# Fitting an antibody to an HPt domain

How can one binder suit a surface that mixes oily side chains, exposed tyrosines and charges of both signs? That is the problem posed by this largely helical site on an HPt domain-containing protein from Pseudomonadota. The binder is an antibody Fv. Every structure and binding outcome described here is a computational prediction, not a measurement.

Target sequence: MTHPVLDPRLGVECTYGDPVTWREALDLLYDLLPEYADNLSAALKAGDTVRMHSVAHGLSGASSYCGTVAVHASAKQLEALCLYENASALGEAVNTVLHNIGRLMHLRQSGLPAADGDPIY

Starting design: VH: EVQLVESGGGLVQPGRSLRLSCAASGFSISEYNINWVRQAPGKGLEWVSGINRLLGGTSYADSVQGRFTISRDNGKNSLYLQMNSLRAEDTALYFCAKIGRSKPGSSEFDVWGQGTMVTVSS VL: QSELTQPRSVSGSPGQSVTISCTGSSSNRGRYVFVHWYQQHPGKAPKLLISGYTKRPSGVPDRFSGSKSGNTASLTISGLQAEDEADYYCQSIDIKGNTNVFGTGTDVTVL

Binder residues are marked VH or VL, and unmarked residues belong to the target. Numbering is sequential along each chain and follows no antibody scheme. Each round tests one replacement against the baseline, the best design so far.

## The VL loops around Leu28, Tyr16 and Tyr36

Round 1. VL Gly30, in CDR-L1, only grazes Leu28. What does G30D do?

Result: The modelled interface holds about level. The aspartate finds no lasting partner on the target, so its charge probably stays in water.

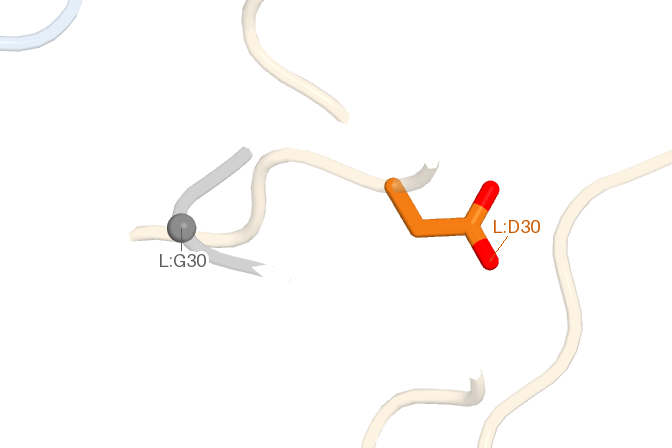
VL G30D, with the old binder laid onto the new pose, the old residue gray and the new orange; target residues, blue in close-ups, are too distant to be drawn. The close-ups each come from a single predicted structure, whose polar contacts are dashed; the description keeps to bonds found in a majority of the models.

Round 2. VL His36, also in CDR-L1, rests against Tyr16. How does the larger ring of H36Y fare?

Result: The modelled interface deteriorates sharply. The binder cannot be placed with confidence, so there are no new contacts to read. One possibility is that tyrosine is too large for the space beside Tyr16.

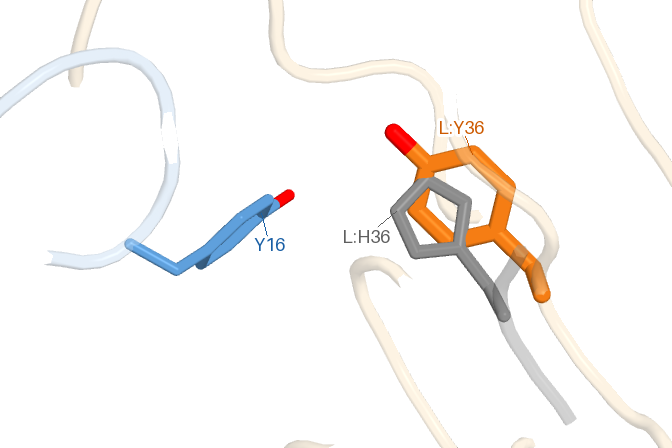
VL H36Y with target Tyr16.

Round 3. VL Lys96, in CDR-L3, brushes Glu35 and Tyr36. What follows from K96R, which keeps the positive charge?

Result: The prediction is essentially a tie. Arginine only skims Tyr36, and VL Ile93 loses its packing against Tyr65. The broader charged group appears to add nothing useful.

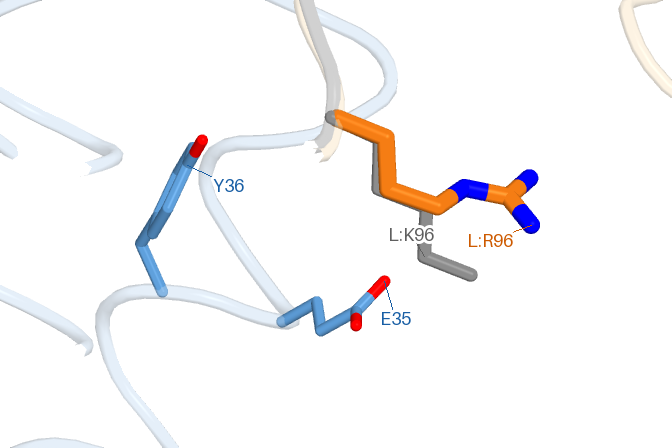
VL K96R with target Glu35 and Tyr36.

## CDR-H2 and CDR-L2

Round 4. VH Gly56, in CDR-H2, lies just within reach of Leu83. What happens with G56E?

Result: The design comes out neither ahead nor behind in the prediction. Contact with Leu83 stays marginal, and a leucine offers no partner for a carboxylate. Elsewhere, the backbone of VH Ser107 gains a hydrogen bond to Tyr16.

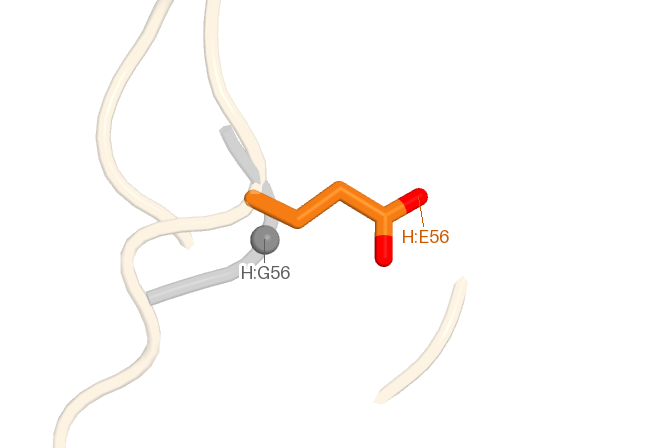
VH G56E, with no target residue near enough to be drawn.

Round 5. VL Lys55, in CDR-L2, lies against Tyr16. What is the effect of shortening it with K55V?

Result: The modelled interface is about as good as before. Valine hardly reaches Tyr16, and VH Leu55 slips off Ala80, suggesting that neither contact is decisive.

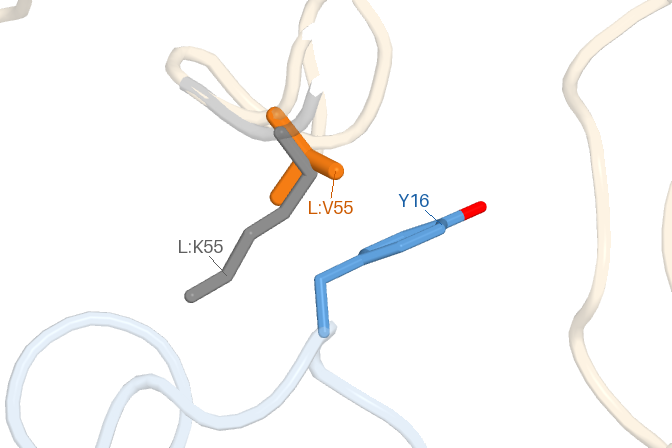
VL K55V with target Tyr16.

Round 6. VH Leu54, in CDR-H2, has no consistent contact with the target. How does an acid fare there, in L54D?

Result: The modelled interface improves, and VH L54D joins the baseline. The aspartate forms a salt bridge with Lys76. The likely gain is that an idle hydrophobic side chain gives way to one that complements a nearby positive charge.

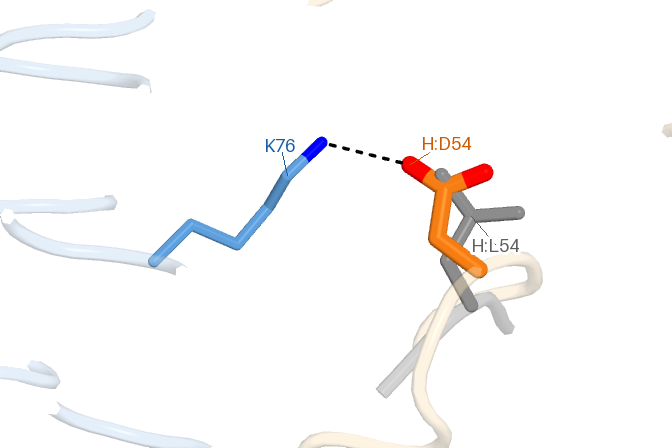
VH L54D with target Lys76.

## The VL surface over Tyr16

Round 7. The ring of VL Phe34, in CDR-L1, touches Thr15, Tyr16, Thr21 and Tyr65. What happens when F34A removes it?

Result: The design stays roughly level in the prediction. Alanine keeps only the Tyr16 contact, and a salt bridge that VL Lys96 makes with Glu35 in this baseline also disappears. The contacts do not explain why these losses cost so little.

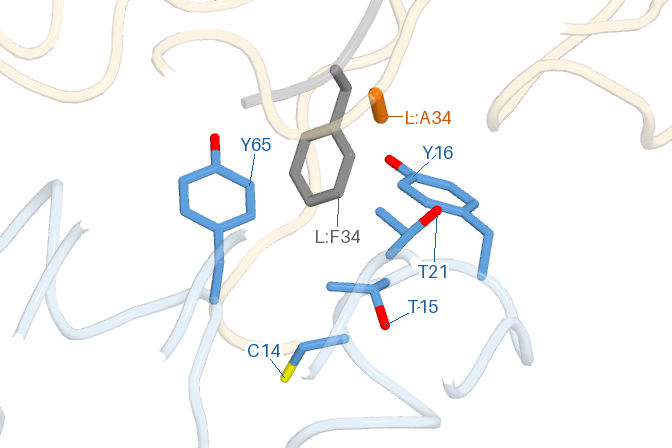
VL F34A with target Cys14, Thr15, Tyr16, Thr21 and Tyr65.

Round 8. VL Gly52, in CDR-L2, makes glancing contact with Tyr16. What does adding a side chain through G52V do?

Result: This variant comes out behind in the prediction. Valine presses against Tyr16, but VL His36 loses that ring and VL Ile93 loses Tyr65. The branched side chain may unsettle its neighbours while giving too little back, even though VL Asn98 gains a hydrogen bond to the His57 backbone.

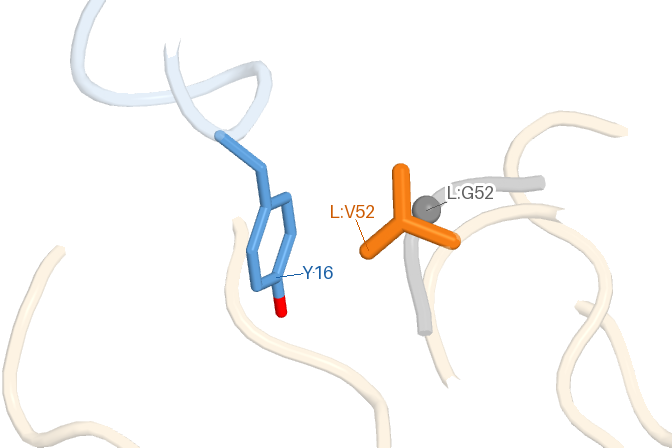
VL G52V with target Tyr16.

## CDR-L3 and CDR-H3

Round 9. VL Ile95, in CDR-L3, sits against Ala62 and Tyr65. How does the aromatic replacement I95F compare?

Result: It comes out ahead in the prediction and is carried forward. Phenylalanine keeps those partners and also reaches Ala25, Leu28, Leu29 and Leu32, probably filling a hydrophobic patch between helices better than isoleucine can. Elsewhere, VH Asp54 settles against Lys76 and VL Asn98 bonds to the His57 backbone, while VL Ile93 leaves Tyr65.

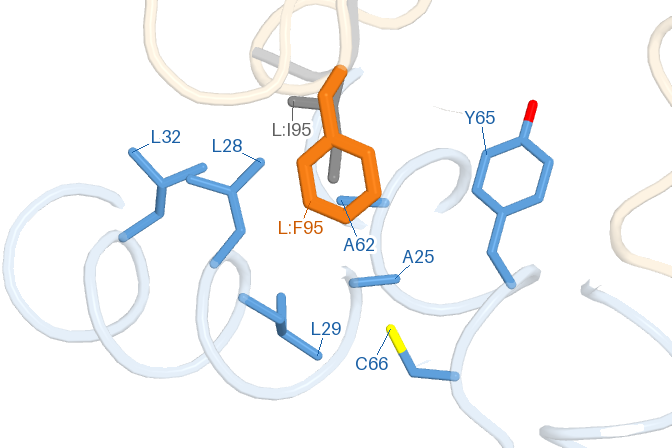
VL I95F with target Ala25, Leu28, Leu29, Leu32, Ala62, Tyr65 and Cys66.

Round 10. VL Asn98 makes hydrogen bonds with His57 and lies against His57, Gly58 and Gly61. What changes with N98H?

Result: The prediction barely separates the designs. Histidine keeps the bond from its own backbone to His57 and still touches His57 and Gly61. New packing and a hydrogen bond with Tyr65 seem to offset the loss of Gly58 and the other His57 bonds.

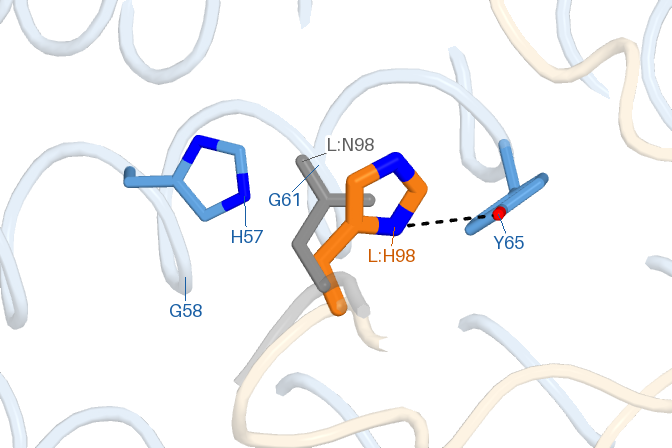
VL N98H with target His57, Gly58, Gly61 and Tyr65.

Round 11. VH Gly105, in CDR-H3, lightly touches Cys14, Tyr16, Ser64 and Tyr65. What comes of G105N?

Result: The modelled interface holds steady. Asparagine hydrogen-bonds to Ser64 and meets Tyr65, while VH Ser107 gains Tyr65 and VH Pro104 gains Glu13 and Cys14. However, VH Lys103 loses its packing and salt bridge with Glu13, and VL Asn98 its bond to the His57 backbone. Gains and losses plausibly cancel.

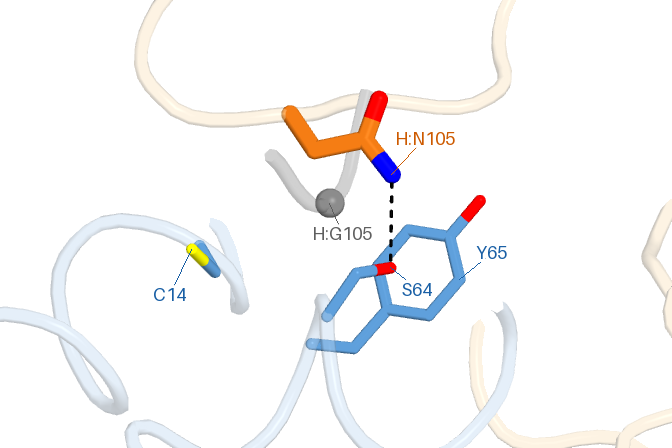
VH G105N with target Cys14, Ser64 and Tyr65.

Round 12. VH Glu108 both touches Tyr16 and hydrogen-bonds to it. How does the shorter acid of E108D do?

Result: It draws about even in the prediction. Aspartate keeps the hydrogen bond without the packing, VL Ser51 now meets Tyr16, and VH Asp54 loses its packing against Lys76. The acid's length seems to matter little.

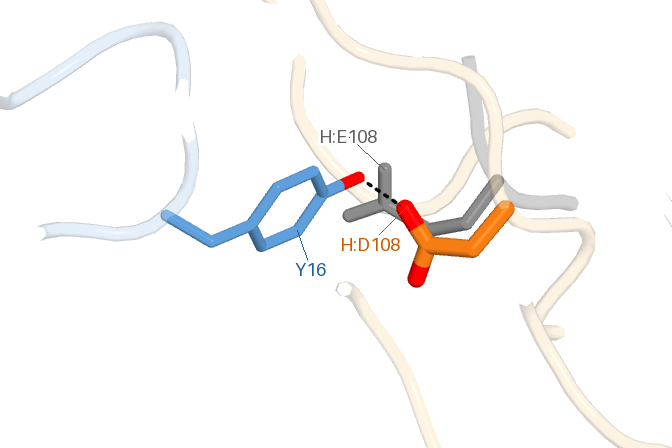
VH E108D with target Tyr16.

Round 13. VL Gly97, in CDR-L3, skims His57 and Gly58. What happens when G97R puts a long, charged side chain there?

Result: The modelled interface improves greatly, and VL G97R enters the baseline. Arginine itself still only skims the same residues. Elsewhere, VH Gly105 gains a backbone-to-backbone hydrogen bond with Ser64, VL Phe95 loses Tyr65, and VH Arg53 comes close to the similarly charged Lys76. These contacts do not explain so large a gain, though replacing a flexible glycine may steady the loop.

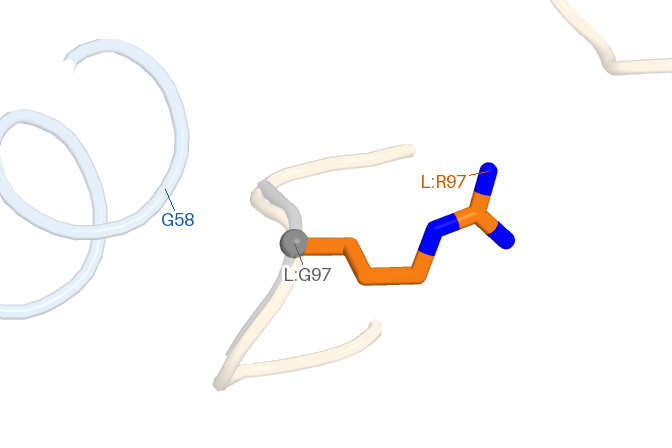
VL G97R with target Gly58.

## The flanks near Leu28, Lys76 and Tyr16

Round 14. VL Val33, in CDR-L1, just reaches Thr21, Ala25 and Leu28. What does lengthening it with V33L do?

Result: The prediction shows no clear difference. Leucine fits against Ala25 and Leu28, and VH Arg53 moves away from Lys76, but the bond between VH Gly105 and Ser64 is lost. These effects may balance out.

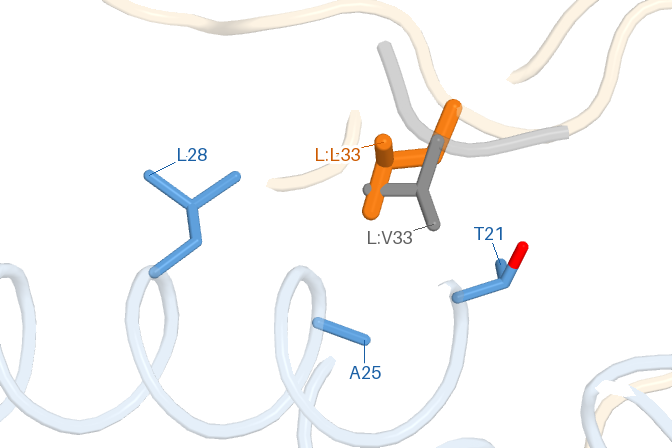
VL V33L with target Thr21, Ala25 and Leu28.

Round 15. VH Leu55, in CDR-H2, leans on Lys76 and Ala80. How does L55W fare?

Result: The modelled interface deteriorates. Tryptophan keeps Lys76 but trades Ala80 for Glu79, and VH Gly105 loses its bond to Ser64. VL Phe95 regains Tyr65 and VH Arg53 leaves Lys76, apparently without making up the difference. The bulky ring may fit this helix less well and shift the binder.

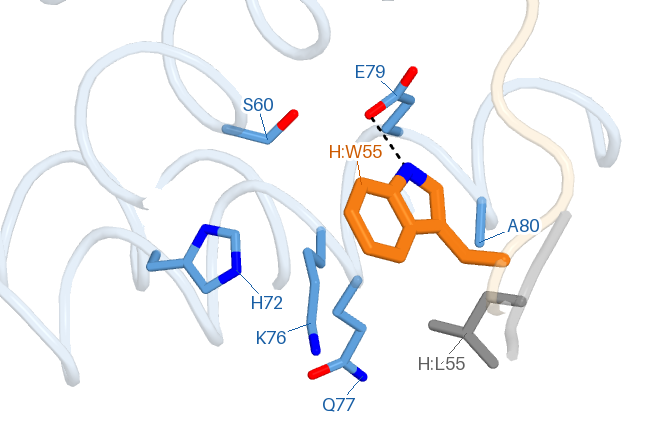
VH L55W with target residues including Lys76, Glu79 and Ala80.

Round 16. VL Gly52 still only grazes Tyr16. What happens with an aromatic ring there, in G52F?

Result: The design keeps pace with the baseline in the prediction. Phenylalanine covers Thr15, Tyr16 and Thr21, while VH Glu108, VL Phe34 and VL His36 all lose their packing against Tyr16. Unlike valine, the broad ring may replace about as much as it displaces, although the two are tested on different baselines.

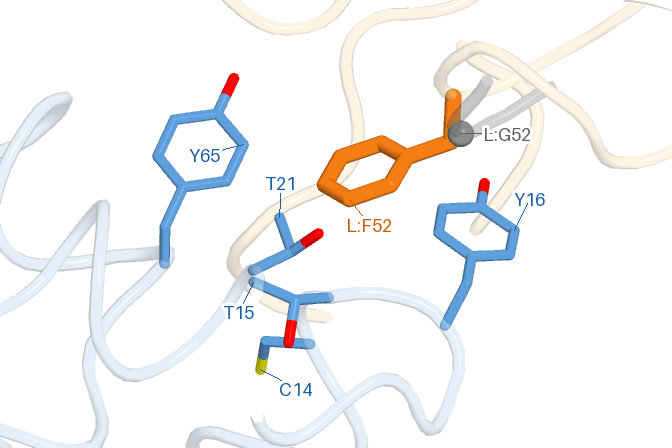
VL G52F with target Cys14, Thr15, Tyr16, Thr21 and Tyr65.

Round 17. VL Gly30 remains at the fringe of Leu28. What does the positive charge of G30K bring?

Result: The modelled interface is no better or worse overall. Lysine, like aspartate, makes no stable target contact, which suggests a position facing solvent. VL Phe95 regains Tyr65, and VH Gly105 loses its bond to Ser64.

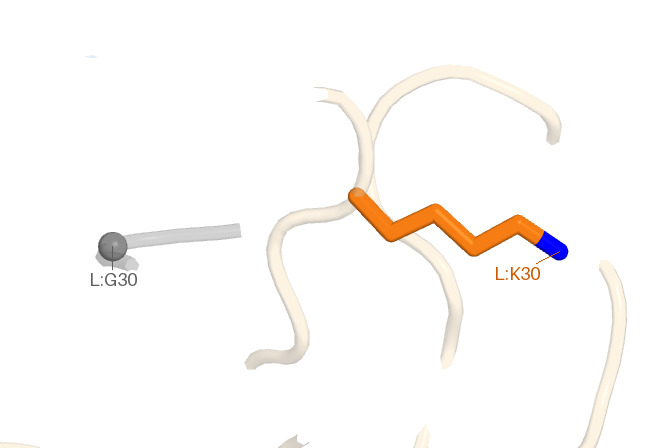
VL G30K, with the old binder laid onto the new pose and no target residue near enough to be drawn.

## The whole interface

The best design combines VH L54D + VL I95F + VL G97R. It comes out far ahead of the start in the prediction, and its interface is modelled with confidence.

Final design: VH: EVQLVESGGGLVQPGRSLRLSCAASGFSISEYNINWVRQAPGKGLEWVSGINRDLGGTSYADSVQGRFTISRDNGKNSLYLQMNSLRAEDTALYFCAKIGRSKPGSSEFDVWGQGTMVTVSS VL: QSELTQPRSVSGSPGQSVTISCTGSSSNRGRYVFVHWYQQHPGKAPKLLISGYTKRPSGVPDRFSGSKSGNTASLTISGLQAEDEADYYCQSIDFKRNTNVFGTGTDVTVL

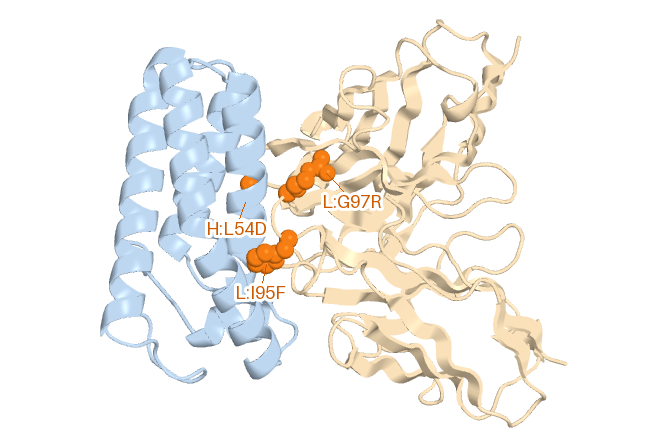
The final complex, with the target pale blue, the binder pale orange and the side chains that differ from the start as orange spheres.

What does this target want from a binder? The predictions favor phenylalanine at VL 95, against the hydrophobic patch of Ala25, Leu28, Leu29, Leu32 and Ala62, and an acid at VH 54 to pair with Lys76. They strongly favor arginine over glycine at VL 97, for reasons the contacts leave open.

Polar contacts complete the modelled interface: VL Asn98 with His57, VH Arg101 and VH Lys103 with Glu13, VL Lys68 with Glu24, and VL Lys96 with Glu35. Both chains surround Tyr16, where the predictions favor keeping histidine at VL 36 and accept either acid at VH 108.

Extra contact alone is no guarantee of a predicted gain, and charges without a partner, as at VL 30 and VH 56, bring none. The predictions argue against tryptophan at VH 55, valine at VL 52 and, most strongly, tyrosine at VL 36.